# Reading a minibinder interface, substitution by substitution

An aspartate on one helix of the target, a phage tail assembly protein from Salinisphaera, sits in a cluster of polar binder side chains. In the starting design, a 66-residue minibinder, an arginine pairs with its charge, a tyrosine hydrogen-bonds to it, and an asparagine reaches its backbone.

Target sequence: MEQVNDVTVRFERDEEIDREQLKVALPATIVVGLISPKEFGGERRTELTFEEATGEHIEKINKAGNERAQHEVAMRVIGECCGLGPNEVKALGGRDIARLSDVLGYFLGSESAPTDSAGR

Starting binder: PSPVERLRSLHERAKATSSVREAERLYRQARVIVDAMDDDDPDIGIGFLYIINLNAVVFRKARANQ

This is the structural model for those sequences.
Amino acid sequence: MEQVNDVTVRFERDEEIDREQLKVALPATIVVGLISPKEFGGERRTELTFEEATGEHIEKINKAGNERAQHEVAMRVIGECCGLGPNEVKALGGRDIARLSDVLGYFLGSESAPTDSAGR
Amino acid sequence: PSPVERLRSLHERAKATSSVREAERLYRQARVIVDAMDDDDPDIGIGFLYIINLNAVVFRKARANQ
């Protein structure tokens, strides 16, 4: 298996997250152009760089006890992958949160295949 | 059924199927449901959660079928 994942995929602000492109390229880094640019720390951000979610991130989402807790953990994970704090993530536009949610789903699903019979 | 109840059902069905194509169809239905929710719906965050979870199911199944 020779899948070297140096690939960065970029989605501009007018593009939806293209799941077929992700399936082919398998990027470790995804740059997402923001529909609604924001000011963070005096810097205008027109894009976010989403680094690959770690196994610890995935475990924290899976261990949350209910949907509200899972949502809160998932938003924190998005922030950590993009270099944003919780208040900055909450300030993002809803369309951009949906697009980042697609990206997080890609990383969660790209980790490892189920390995036990409970996951059949 | 409420939007959240519909999303839960789609997620369970997506996990249960062996078909990547079916899981993708279920994911697209979830996107329609979330897109139809009011911007101020108190459950919109749960909508985003199910976008995450269903998309993860689709990618996991696609990898398993390679």

All structures and binding outcomes here are computed, with no measured affinities behind them.

The aspartate is target D102. Substitutions are always in the binder, and each mutant is built on and compared with the reference, the best design so far.

## 1. F48L

F48, on binder helix 3, rests against target G94, I97 and A98. The bottom line on F48L is poorer predicted binding. Leucine keeps only the A98 contact, so it probably covers too little of this patch. The starting design remains the reference.

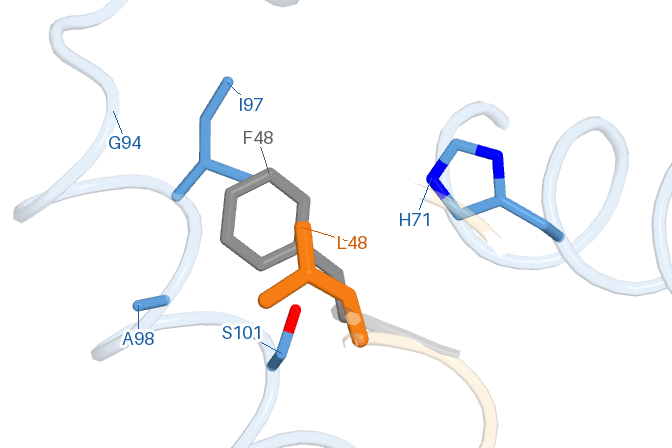
F48L near target G94, I97 and A98, with the old side chain gray, the new one orange and target residues blue. Throughout, dashed lines are the polar contacts of just the one model drawn; some don't hold up in repeat predictions, and the text doesn't count them.

## 2. Y27P and N55L

Y27, on helix 2, lies against target R19 and hydrogen-bonds to D102. N55, on helix 3, bonds to the D102 backbone and touches target G105. Carrying both substitutions, the binder forms a far weaker predicted interaction than the reference. Both hydrogen bonds disappear, and proline may also distort its helix.

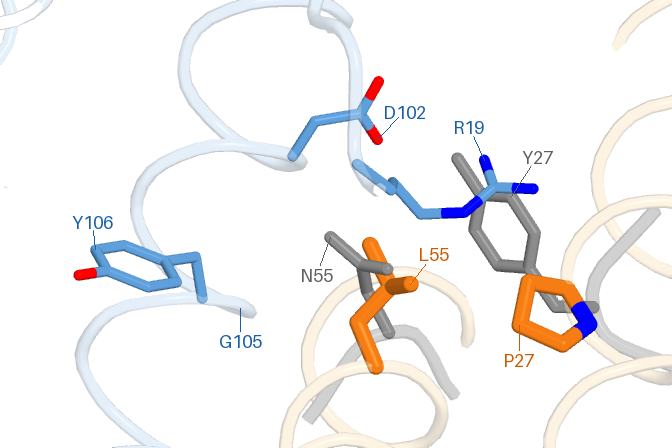
Y27P and N55L with target R19, D102 and G105.

## 3. V4F and Y27W

V4, on helix 1, grazes target E67, while Y27 spans target R19 and D102. Judged against the reference, this pair confers greatly diminished predicted binding. F4 finds no lasting partner. Tryptophan still meets R19 but loses the D102 hydrogen bond, a plausible part of the cost.

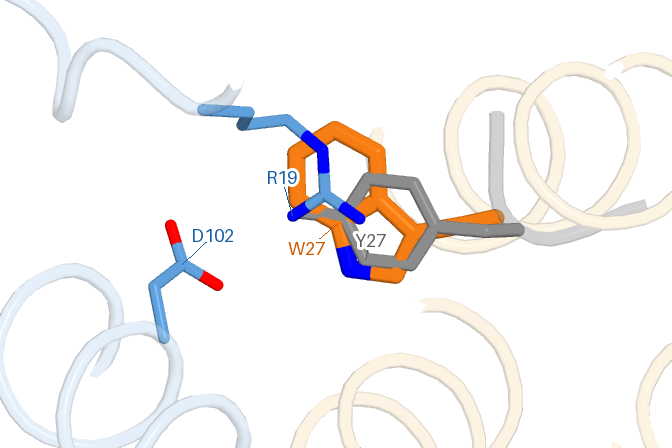
Y27W beside target R19 and D102.

## 4. F48Q

Glutamine replaces the ring that covers target G94, I97 and A98. Introduced into the binder, F48Q gives a predicted affinity that is roughly conserved. Q48 hydrogen-bonds to target H71, which leucine cannot do, and this may offset the lost packing. The substitution is not carried forward.

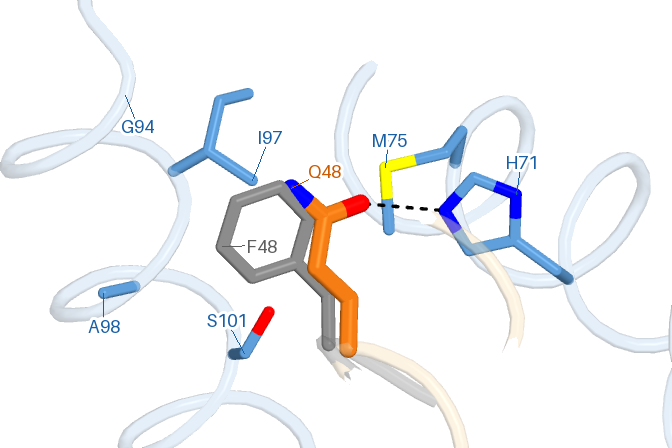
F48Q with target H71, G94, I97 and A98.

## 5. V4R and A56Y

V4 only brushes target E67, whereas A56, on helix 3, sits against target G105 and L108. Once both substitutions are introduced, the design becomes a much weaker binder in the prediction. No reliable bound arrangement emerges. Tyrosine may be too large for the space, though V4R could contribute.

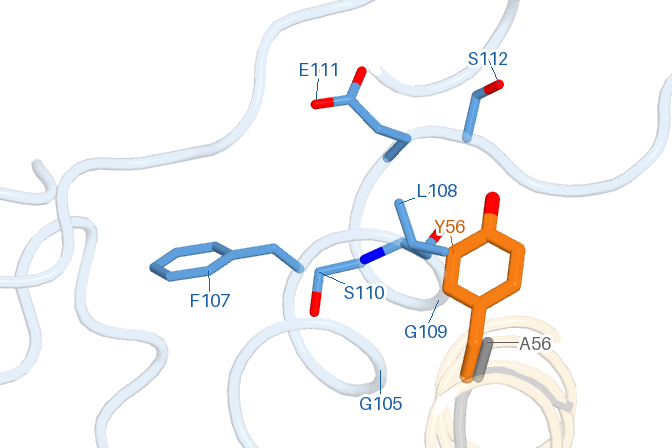
A56Y, overlaid on the reference pose, near target G105, L108 and G109.

## 6. G45R and L49F

On helix 3, the G45 backbone hydrogen-bonds to target H71, and L49 lies against target E67, Q70 and H71. The computed verdict is far poorer binding. R45 trades the H71 bond for one to the backbone of target K90, while F49 keeps leucine's partners. The added bulk may shift how the helix sits.

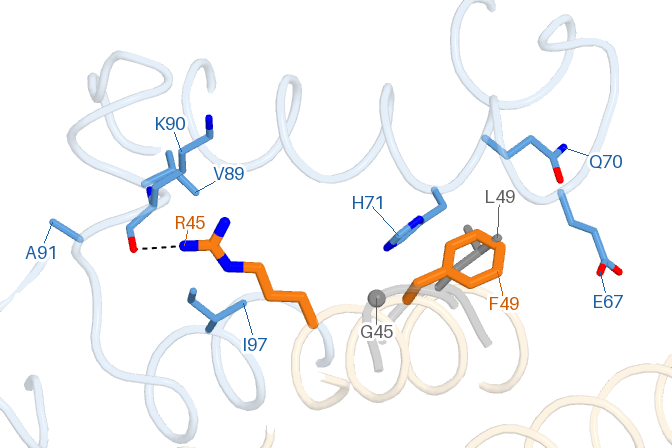
G45R and L49F with target E67, Q70, H71 and K90.

## 7. Y27F

This substitution removes only the hydroxyl from the tyrosine that contacts target R19 and D102. With Y27F, the modelled interaction is much weaker than that of the reference. The ring still rests on R19, but the D102 hydrogen bond is gone. Proline and tryptophan lose it too, which suggests that the hydroxyl is what makes tyrosine valuable here.

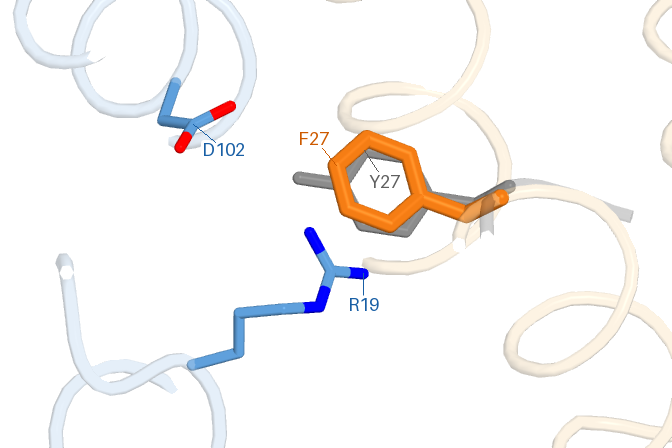
Y27F beside target R19 and D102.

## 8. G45S and L49F

G45 and L49 both meet target H71, with L49 also reaching target E67 and Q70. Relative to the reference, the pair confers sharply diminished predicted binding. Those contacts survive, so they do not explain the result, although binder E24 loses its salt bridge to target K23. L49F, shared with mutant 6, is a suspect but is not isolated.

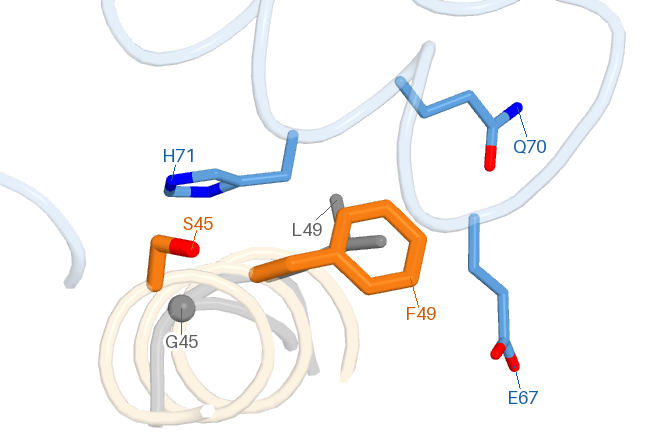
G45S and L49F with target E67, Q70 and H71.

## 9. E24H and I46R

E24, on helix 2, forms salt bridges with target R19 and K23, close to the like-charged target E20. I46, on helix 3, touches target E67. Together the substitutions give a severely compromised predicted affinity. The binder's placement becomes uncertain, so lost charge pairing and lost nonpolar packing are only possible causes.

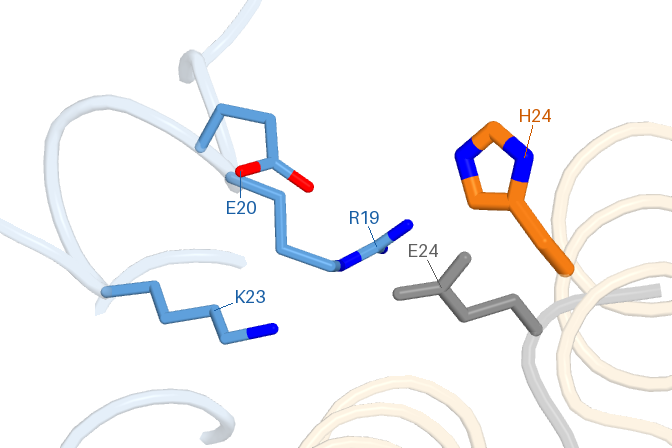
E24H among target R19, E20 and K23.

## 10. I52N

I52, in the middle of helix 3, nestles against target S101, L104 and L108. With I52N in place, the design is expected to bind far more weakly. It has no dependable bound pose. Asparagine is similar in size but polar, and probably suits the target's leucines poorly.

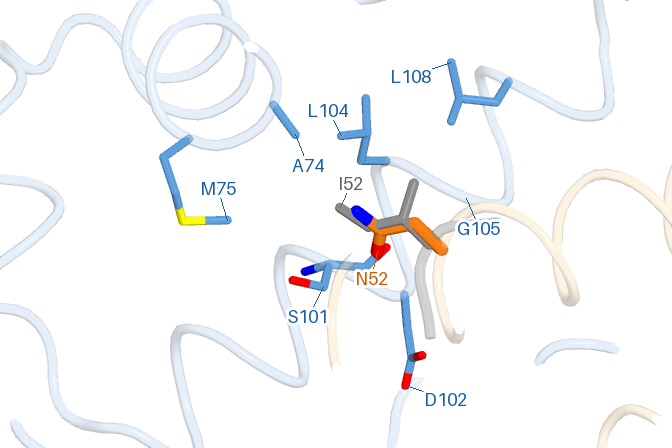
I52N with target S101, L104 and L108.

## 11. R60S

R60, late in helix 3, makes only glancing contact with target L108 and G109. The bottom line on R60S is improved predicted binding. Serine skims target G109 and R120, while elsewhere binder D43 gains a salt bridge to target R68. Removing a positive charge near R120 may help, but the local contacts do not settle this. This mutant becomes the reference.

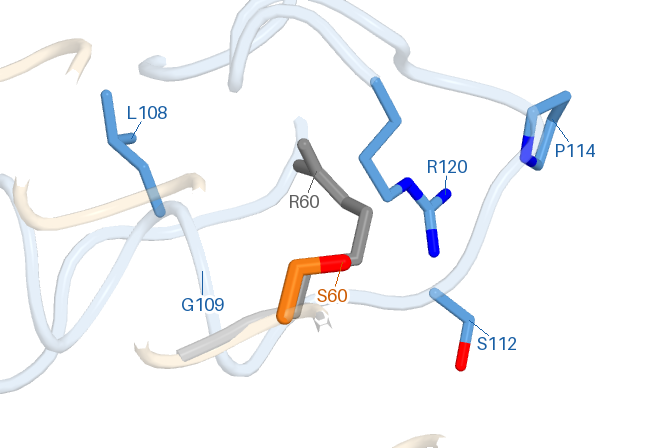
R60S near target L108, G109 and R120.

## 12. R31H and F48V

R31, on helix 2, forms a salt bridge with target D102, and F48 covers target G94, I97 and A98. Carrying both substitutions, the binder makes a far weaker computed interaction than the R60S reference. Its position cannot be assigned with confidence. Both new side chains are shorter and may fall short of their partners.

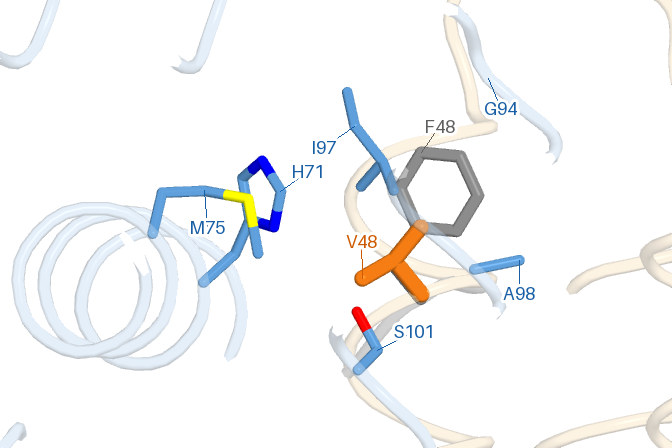
F48V with target G94, I97 and A98.

## 13. G45A and I46E

G45 lies by target H71, and I46 leans on target E67. Judged against the reference, these substitutions greatly diminish predicted binding. A45 hardly reaches H71, and E46 puts a negative charge next to E67. Repulsion is a likely contributor, though the alanine's share is unknown.

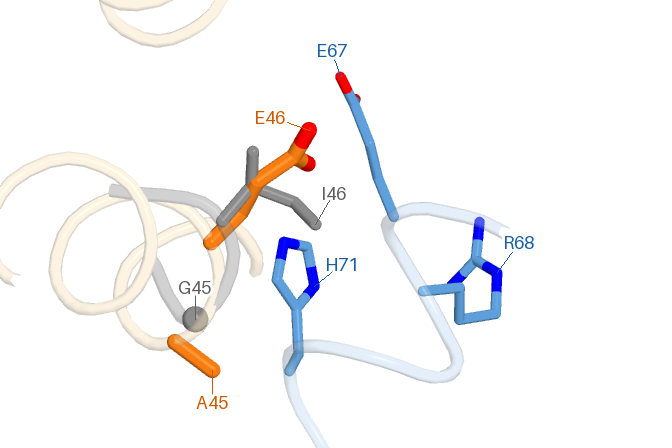
G45A and I46E with target E67, R68 and H71.

## 14. Y50W and N55I

Y50, on helix 3, touches and hydrogen-bonds to target E67. In this reference, N55 bonds to target R19 and the D102 backbone. Introduced together, the substitutions leave modelled affinity badly compromised. W50 preserves the E67 contacts, whereas I55 meets target R19, D102 and G105 without hydrogen bonds, making it the likelier cause.

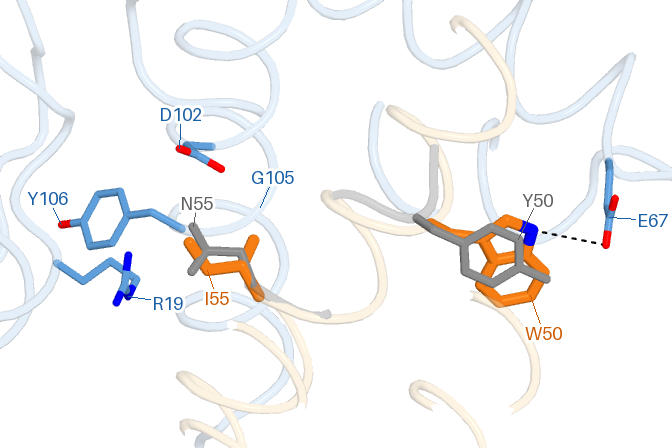
Y50W and N55I with target R19, E67, D102 and G105.

## 15. K15M and V58I

K15, on helix 1, contacts G119 and R120 at the target's C-terminus. V58, on helix 3, touches target R19. Once both substitutions are introduced, the design becomes a tighter binder in the prediction.

M15 has no persistent target contact, and I58 stays on R19. Binder N55 now bonds to the D102 side chain instead of its backbone, binder A62 meets target K23, and binder E24 lets go of R19. A subtle reseating may explain the gain, but neither substitution can be credited alone. Both join R60S in the reference.

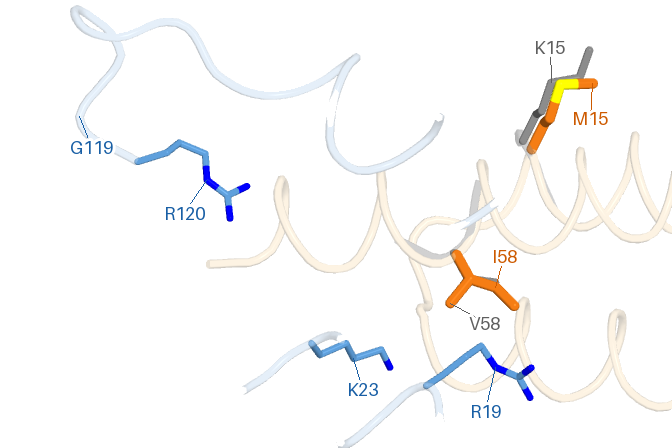
K15M and V58I with target R19, K23, G119 and R120.

## 16. R31Y

R31 still pairs with target D102. The computed verdict on R31Y is poorer binding. Tyrosine merely grazes target R95, A98 and D102, and such light contact apparently cannot replace a salt bridge.

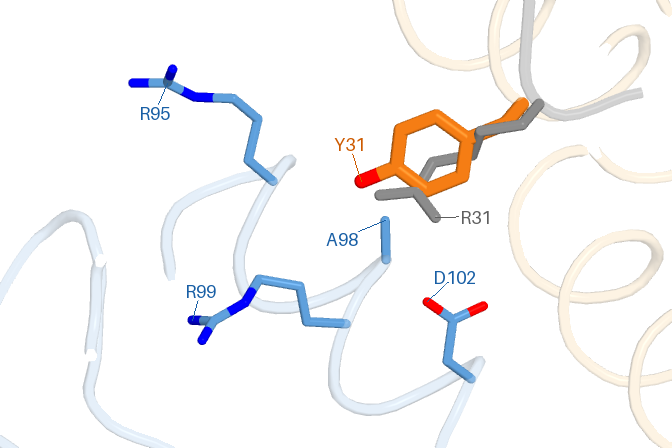
R31Y near target R95, A98 and D102.

## 17. V20E and A56I

V20, on helix 2, brushes target K23, and A56 rests on target L108. With this pair, the predicted interaction is much weaker than that of the reference. The new glutamate finds no stable partner, I56 meets target Q70, and binder R8 and I46 leave target E67. This suggests a displaced binder, perhaps because isoleucine does not fit the original site.

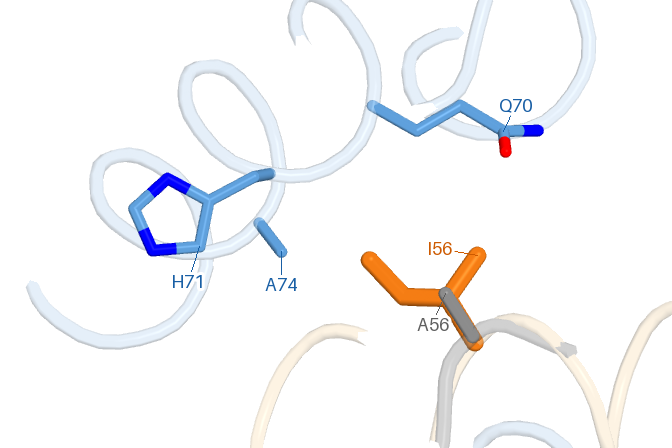
A56I, with the reference binder overlaid on the new pose, near target Q70, H71 and A74.

## 18. N55L

N55 hydrogen-bonds to target D102 and lies against it and G105. Compared with the reference, N55L confers greatly diminished predicted binding. Leucine touches target R19, D102 and G105 but cannot bond through its side chain, and binder Y27 loses its own D102 bond. As mutants 2 and 14 also suggest, packing here seems a poor exchange for the amide.

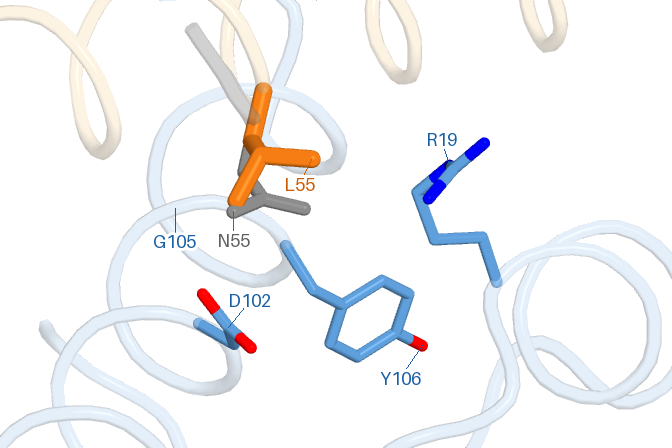
N55L with target R19, D102 and G105.

## 19. A56I

The alanine against target L108 now changes on its own. A56I gives a predicted affinity that is severely compromised. No trustworthy pose results, but isoleucine alone is enough for a large loss. Together with mutants 5 and 17, this implies little room where the helices meet.

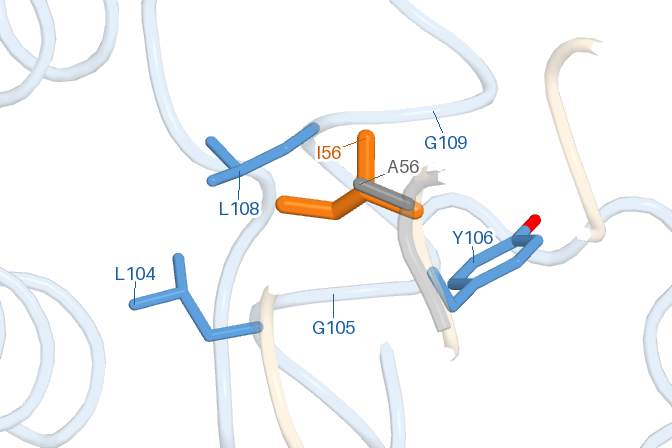
A56I, overlaid on the reference pose, near target G105, L108 and G109.

## The resulting design and what the target wants

The best design carries K15M, V58I and R60S. It is predicted to bind better than the start, with a confidently modelled interface.

Final binder: PSPVERLRSLHERAMATSSVREAERLYRQARVIVDAMDDDDPDIGIGFLYIINLNAVIFSKARANQ

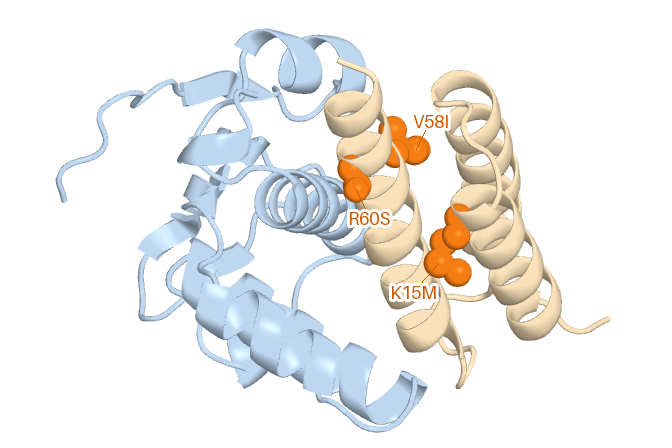
The final complex, with the target pale blue, the binder pale orange and side chains that differ from the start as orange spheres.

The predictions favor polar partners around target D102: a tyrosine hydroxyl at binder position 27, a positive arginine at 31 and an asparagine amide at 55. Along helix 3, they favor hydrophobic I52 against target S101 and L104, and small A56 against target L108. Position 48 accepts phenylalanine or hydrogen-bonding glutamine more readily than leucine.

Binder R8, I46, L49 and Y50 surround target E67, and binder F59 lies among target R19, L22, K23 and Y106, although no mutant isolates their roles. The predicted gains come from the periphery, with serine at 60 and the M15 and I58 pair.

The predictions argue against removing the bonds to D102, putting a polar residue at 52 or enlarging 56. More tentatively, since the evidence comes from paired substitutions, they also disfavor charge at 46 and added bulk at 45 and 49.